# Shaping a nanobody against a RelE/ParE family toxin

The surface this nanobody covers combines a β-strand near the target's N-terminus with a neighbouring helix that exposes leucine side chains. The target is a type II toxin-antitoxin system RelE/ParE family toxin, or possibly one domain of it. All structures and effects on binding here are computed predictions, not measurements.

Target sequence: MLQIVFNKISAAEVSSIPTLEQLDLLGDFQVSESTLQTLDDARFGKMEKDGKILYRYVAKDYRIYFEVIEGKVIVHRVLHANSLNDFLFRTNISPTAGEDEILSQSKHFWKLIDEGKNASKA

Starting nanobody: QVQLQESGGGLVQAGGSLRLSCAASGNIGSNNIMGWYRQAPGKEREFVASISTNGRTYYADSVKGRFTISRDNAKNTVYLQMNSLKPEDTAVYYCAVFILNPDTGIILAIYWGQGTQVTVSS

In silico complex, binder last:
């Protein structure tokens, strides 16, 4: 399994969760190279911007957005599903589109990801 | 680099006991949480128990009163004493280390072990 690393923003987002819930959610979050190559686990999703890959993991009511850099999982954001509702309601995308497809077309969503990506070490 | 080495898994009869060990090599800092997770076939990985460097413990409800977590900070080793084992305890048991910021206690990184099989026969 790959090492998982948080930054200042994503670590703060996790810290807002009660300790037992953090341990439960983060215990379920595991990443292997084979999982990312196959994406057979429906909890994982993949999006692309500017030739770089963004991954998503569904952890109950949370979404974990990360990249893989030098064999490490770098977590950019840990967002509650409710915080994503504004992006889902503001797009004019088909109601059959998946969450990832809807979000991938939102400039505001990518701004949130970039803020996490550019965050200093925690 | 942190590496986790689990030991002590095996086959045991219901009502029996096992003691799991996990040693962390490398720098895990002076503030961390070591813990155990388990995954049965066809199920999600679930939290079992954790212990911080200051000795604070957490247990899943399913193991309270039967399992005891302890650690040796000088050896960076966590132990899980498993008593009154049931067939439902059959799983792969994974060691985890959560690296904490020493000032804020926020989780900075997660390391996973490879797992050890525990099989409880009826």

Numbering runs sequentially along each chain, without an antibody numbering scheme. In the starting model, the binder's CDR3 loop pairs with the target strand at Ile4 and Phe6, while the binder's Tyr37, Phe47 and Phe98 rest against target Leu23 on the helix. Each trial alters the best design so far, called the incumbent, and is compared with it.

## I33W

The binder's Ile33, in CDR1, has no steady contact with the target. What is the expected effect of a tryptophan here?

It is expected to diminish binding, and the starting design stays. The variant cannot be placed on the target with confidence. The large ring may be hard to accommodate in these surroundings, but there are no contacts to confirm that.

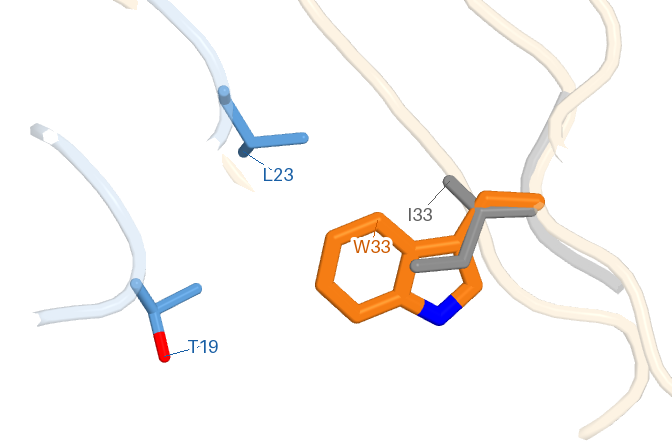
I33W beside target Thr19 and Leu23, with the old side chain gray, the new one orange and target residues blue. Throughout, dashed lines are the polar contacts of just the one model drawn; the text follows the consensus of the predictions, so the two can differ.

## S50G

The binder's Ser50, in CDR2, only grazes target Leu23. Would a glycine variant outcompete the incumbent?

Plausibly it would, and S50G is carried forward. Gly50 has no steady contact itself, but the binder's Tyr58 gains target Leu23 while losing Leu20, and binder Arg45 leaves target Met1. Removing a polar hydroxyl from beside a leucine may let the surrounding nonpolar groups settle closer.

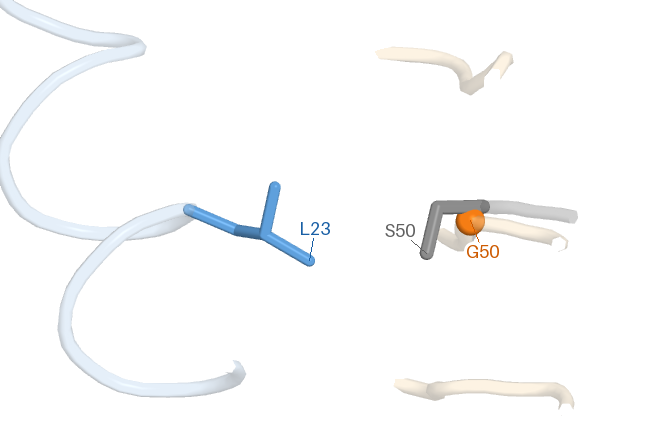
S50G with target Leu23.

## I106G

In CDR3, the binder's Ile106 lies against target Ala11 and Ser15. Does replacing it with glycine compromise binding?

No, it strengthens predicted binding and joins the incumbent. Gly106 merely brushes Ser15, while its neighbour Ile107 now reaches target Val14. Glycine permits backbone angles that a branched residue resists, so the loop may be freer to seat Ile107.

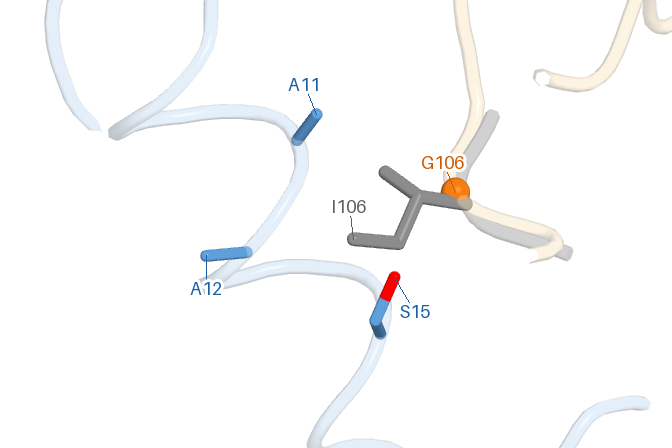
I106G with target Ala11, Ala12 and Ser15.

## Y58R + F98I + N101Y + L108V

The binder's Tyr58 in CDR2 covers target Thr19 and Leu23. In CDR3, Phe98 covers Leu23 and Leu26, Asn101 skims Ala122, and Leu108 touches Ala122 while hydrogen bonding to Phe6 through the backbone. What should these substitutions do together?

They are expected to diminish binding greatly, and none is kept. No reliable pose emerges. Taking two aromatic rings off the helix and putting a charge near its leucines is a plausible cause, though no single substitution can be blamed.

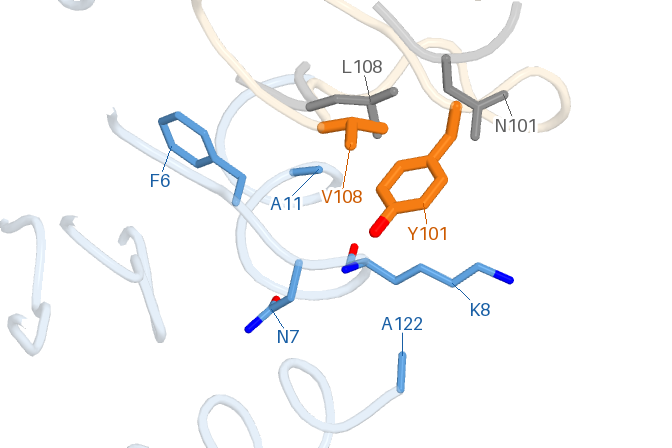
L108V and N101Y with target Phe6, Asn7, Lys8, Ala11 and Ala122.

## L108E

The binder's Leu108 pairs with the backbone of target Phe6 and leans on Ala122. Would glutamate alone beat the incumbent?

No, it would plausibly lose, so leucine stays. The backbone hydrogen bond survives, as it needs no particular side chain, but the Ala122 contact goes. In this setting, the charged group seems a poorer partner for that small nonpolar residue.

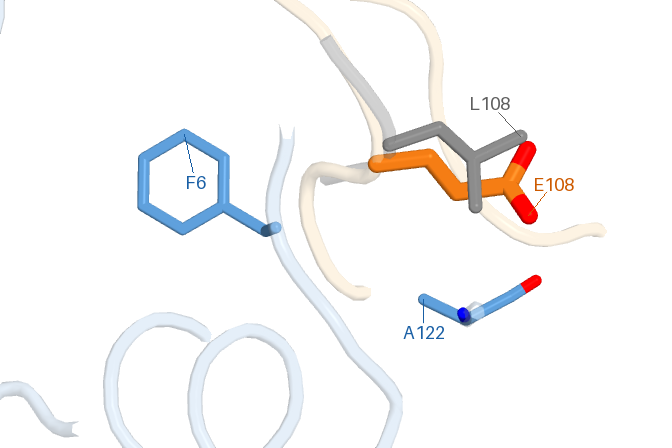
L108E with target Phe6 and Ala122.

## I33S + Y58Q + A109M + Y111H

The binder's Tyr58 rests on target Thr19 and Leu23, which Ile33 now lightly touches. In CDR3, Ala109 skims the target from Gln3 to Phe6, and Tyr111 both packs against Gln3 and hydrogen bonds to it. Is binding compromised by this set?

Yes, predicted binding suffers, and the incumbent stands. Met109 gains target Val5 and binder Ile107 gains Leu26. However, Ser33 has no steady contact, Gln58 keeps only Thr19, His111 touches Gln3 without the hydrogen bond, and Leu108 loses Ala122. Thinner cover over Leu23 may be part of the cost.

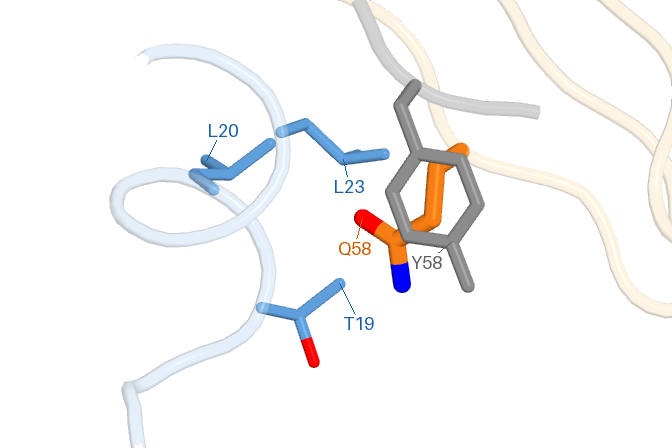
Y58Q with target Thr19, Leu20 and Leu23.

## I110L

The binder's Ile110, in CDR3, pairs with the backbone of target Ile4 and nestles among Ile4, Phe6 and Leu26. How should leucine affect binding?

It is expected to have essentially no effect, and isoleucine stays. Leu110 keeps the backbone bond and the packing on Ile4, but loses Phe6 and Leu26. Binder Trp112 gains a hydrogen bond to the backbone of target Phe29, while binder Glu44 loses a salt bridge to target Arg43. These shifts may roughly cancel.

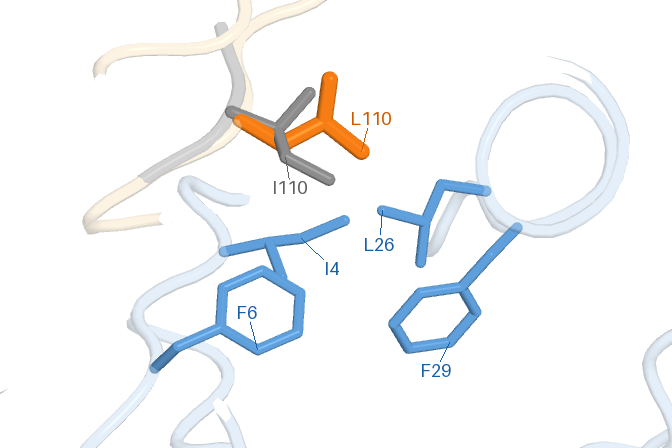
I110L with target Ile4, Phe6, Leu26 and Phe29.

## I33W + S52F + L108E + A109V

The binder's Ile33 grazes target Thr19 and Leu23, and Ser52 in CDR2 has no steady partner. Leu108 meets Phe6 and Ala122, while Ala109 skims the strand. Would this combination outcompete the incumbent?

Plausibly yes, and all four substitutions are carried forward. Trp33 packs on Leu23, Val109 packs on Gln3, and Glu108 keeps both the Phe6 backbone bond and the Ala122 contact. Phe52 makes no steady contact. Binder Tyr58 also regains target Leu20, and Ile107 picks up Leu26.

Fuller nonpolar cover of the helix may explain the gain. Yet I33W and L108E each lost alone in earlier designs, so their effects may depend on their neighbours, or the other substitutions may outweigh them.

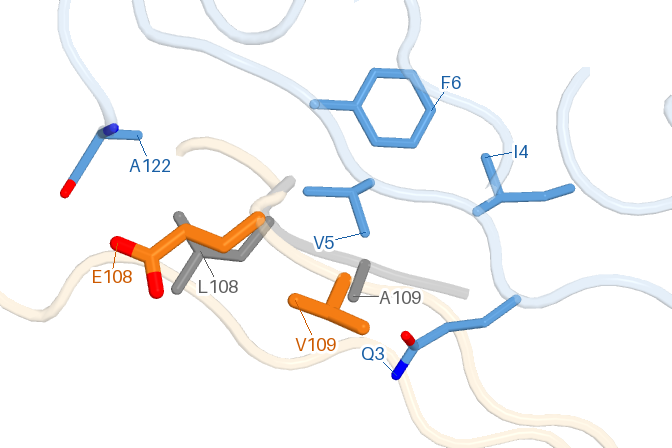
L108E and A109V with target Gln3, Ile4, Val5, Phe6 and Ala122.

## S30I

The binder's Ser30, in CDR1, has no lasting contact with the target. Does isoleucine here compromise binding?

Yes, predicted binding is severely compromised, and serine stays. The variant has no dependable pose. Contacts do not explain this, though a bulky, branched side chain might disturb the shape of CDR1.

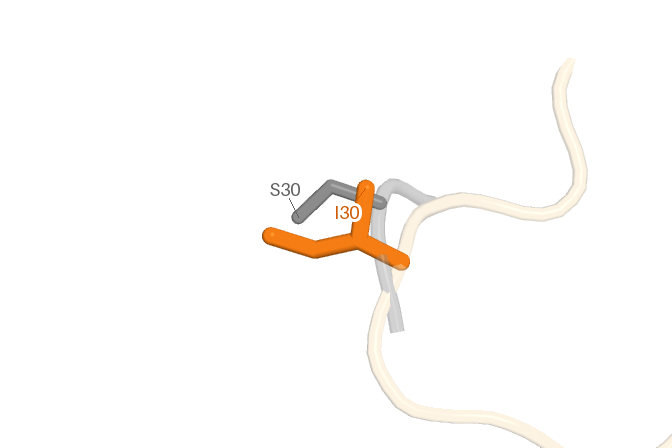
S30I laid onto the earlier design's pose, with no target residue close enough to draw.

## F98L

The binder's Phe98 spans target Leu23 and Leu26. What is the expected effect of leucine?

It is expected to diminish binding sharply, so phenylalanine stays. Leu98 reaches only Leu26. Further along CDR3, Glu108 loses target Ala122 and Tyr111 loses its hydrogen bond to Gln3. Being hydrophobic is apparently not enough: the broad ring probably both covers the helix and supports the loop.

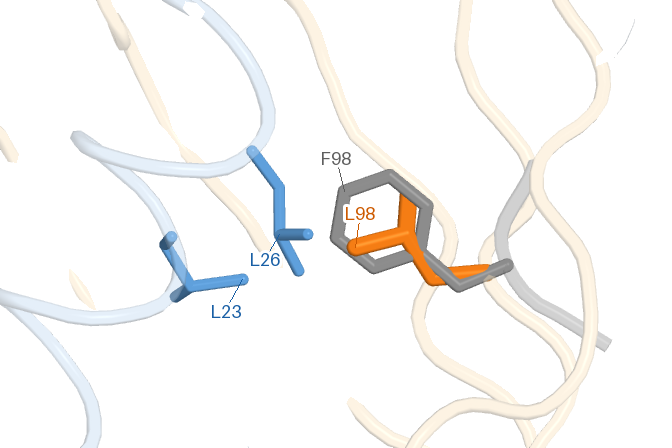
F98L with target Leu23 and Leu26.

## Y58V + G106Y + I107T + Y111R

The binder's Tyr58 covers target Thr19, Leu20 and Leu23, and Gly106 brushes Ala11 and Ser15. Ile107 packs against Phe6, Val14 and Leu26, while Tyr111 hydrogen bonds to Gln3. Would this variant outcompete the incumbent?

No, it would plausibly lose, and it is set aside. Tyr106 packs on Ala11, Ala12 and Ser15, and Arg111 preserves the Gln3 interactions. But Val58 holds only Leu23, Thr107 just grazes Phe6, Ala11 and Gln22, and binder Ile110 stops packing on Ile4. The new contacts at 106 seem not to repay the hydrophobic packing lost elsewhere.

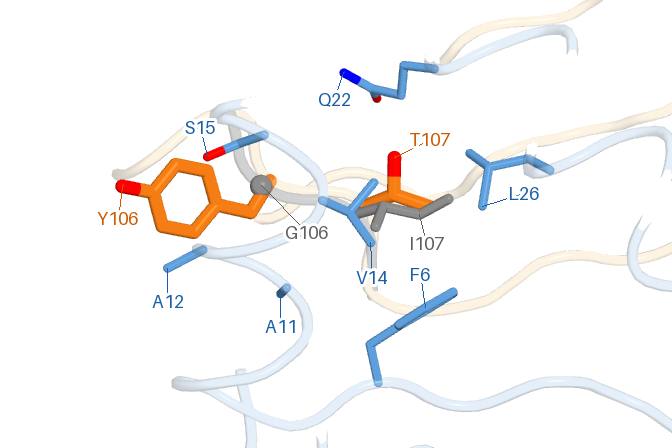
I107T and G106Y with target Phe6, Ala11, Ala12, Val14, Ser15, Gln22 and Leu26.

## Y58F + Y59W + I110W + Y111F

In CDR2, the binder's Tyr58 lies on the helix and Tyr59 grazes target Leu20. Ile110 sits among Ile4, Phe6 and Leu26, and Tyr111 bonds to Gln3. Do these aromatic replacements compromise binding?

Yes, heavily, according to the prediction, and none is kept. No confident placement is found. Tryptophan may be too large for the space at 110, and phenylalanine lacks tyrosine's hydroxyl, but the effects cannot be separated.

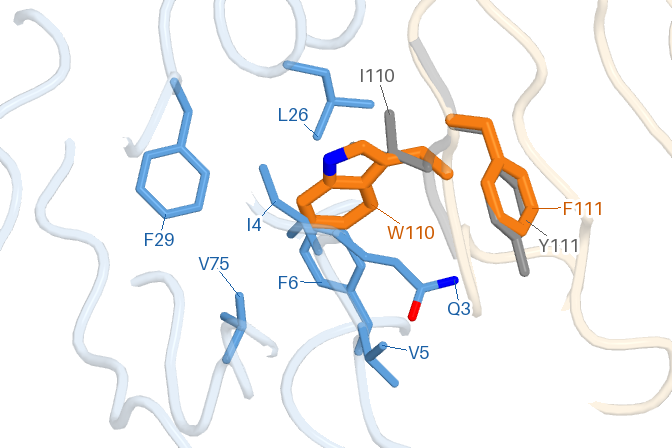
I110W and Y111F laid onto the earlier design's pose, with target Gln3, Ile4, Val5, Phe6, Leu26, Phe29 and Val75.

## I107E

The binder's Ile107 sits against target Phe6, Val14 and Leu26. What should glutamate do here?

It is expected to diminish binding greatly, so isoleucine stays. The model no longer settles on a reliable pose. A carboxylate among these nonpolar residues would probably give up water without finding a compensating partner.

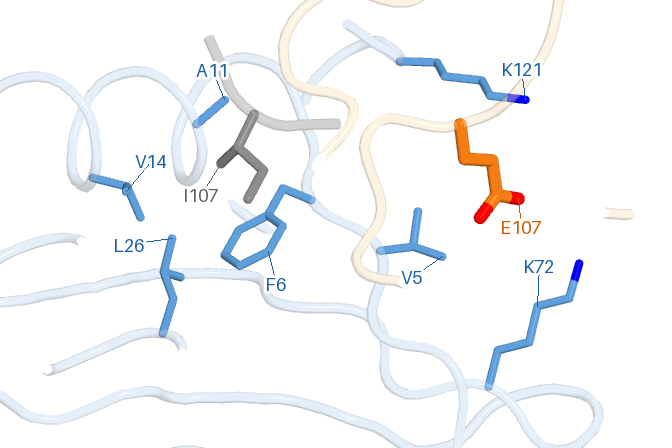
I107E laid onto the earlier design's pose, with target Val5, Phe6, Ala11, Val14, Leu26, Lys72 and Lys121.

## L100N + N101Y + E108L + I110L

In CDR3, the binder's Leu100 has no steady contact and Asn101 skims target Ala122. Glu108 pairs with Phe6 and touches Ala122, while Ile110 pairs with Ile4 and packs there and on Phe6 and Leu26. Would this set outcompete the incumbent?

Plausibly it would, and it becomes the incumbent. The restored Leu108 keeps its backbone bond and packs on Phe6 in place of Ala122. Leu110 retains all of isoleucine's contacts, while Asn100 and Tyr101 make no steady ones. Binder Ile107 trades Phe6 for Asn7, Val109 gains Val5, and Arg45 lets go of Gln30. A snugger fit along the strand is a possible reason, though no substitution can claim the credit alone.

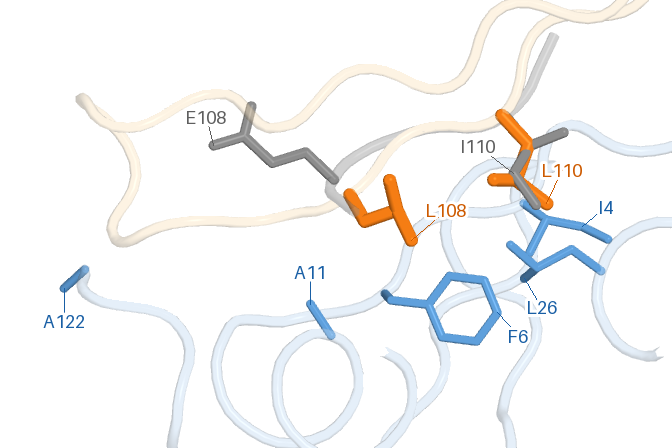
I110L and E108L with target Ile4, Phe6, Ala11, Leu26 and Ala122.

## Y111S

The binder's Tyr111 now only brushes target Gln3. Does serine compromise binding?

Yes, predicted binding weakens, and tyrosine stays. Ser111 forms a hydrogen bond to Gln3, and binder Arg45 recovers its packing and hydrogen bond with Gln30. These gains do not explain the result; the ring may instead help hold the binder's own loop in shape.

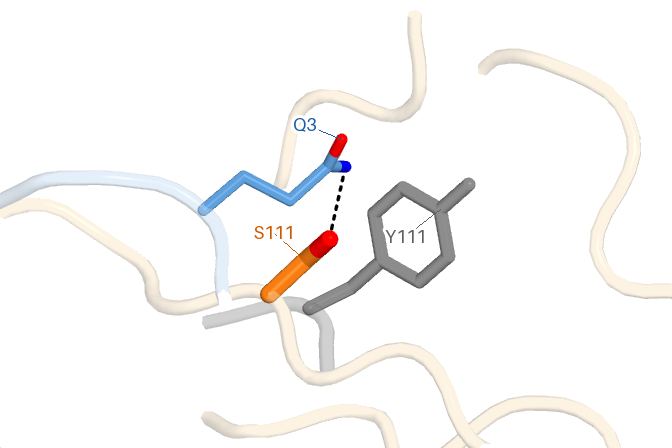
Y111S with target Gln3.

## The final design

The best design overall carries I33W + S50G + S52F + L100N + N101Y + I106G + A109V + I110L. Its modelled interface is confident, and it is predicted to bind far better than the start.

Final nanobody: QVQLQESGGGLVQAGGSLRLSCAASGNIGSNNWMGWYRQAPGKEREFVAGIFTNGRTYYADSVKGRFTISRDNAKNTVYLQMNSLKPEDTAVYYCAVFINYPDTGGILVLYWGQGTQVTVSS

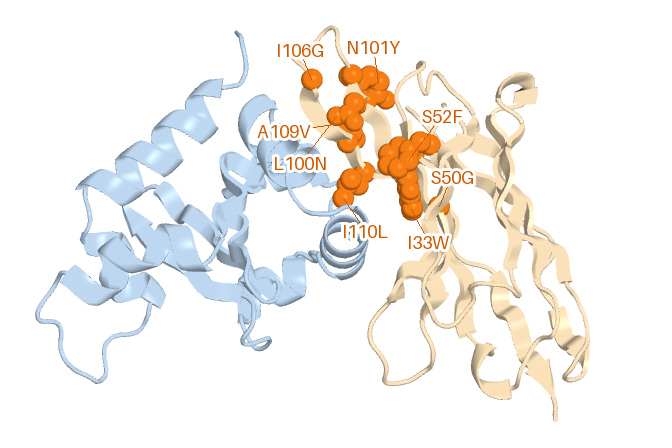
The final complex, with the target pale blue, the binder pale orange and side chains that differ from the start as orange spheres.

## What this target wants from a binder

Along the target strand, the predictions favor backbone pairing backed by medium-sized hydrophobic side chains. Binder Leu108 pairs with Phe6, Val109 lies on Gln3 and Val5, and position 110, with leucine or isoleucine, pairs with Ile4 and reaches Phe6 and Leu26.

Over the helix, they favor aromatic cover. Binder Trp33, Tyr37 and Phe47 surround Leu23, with Tyr37 also bonding to its backbone. Phe52 and Tyr58 meet Thr19, Phe98 meets Leu26, and Trp112 meets Gly27. Glycine is favored at binder positions 50 and 106, probably for room and flexibility, while Trp33 succeeds only alongside other substitutions.

The predictions argue against a negative charge at binder position 107, a smaller side chain at 98, isoleucine at 30 and serine at 111. Every set that replaces Tyr58 also loses, as does the one with tryptophan at 110, although those substitutions are never isolated.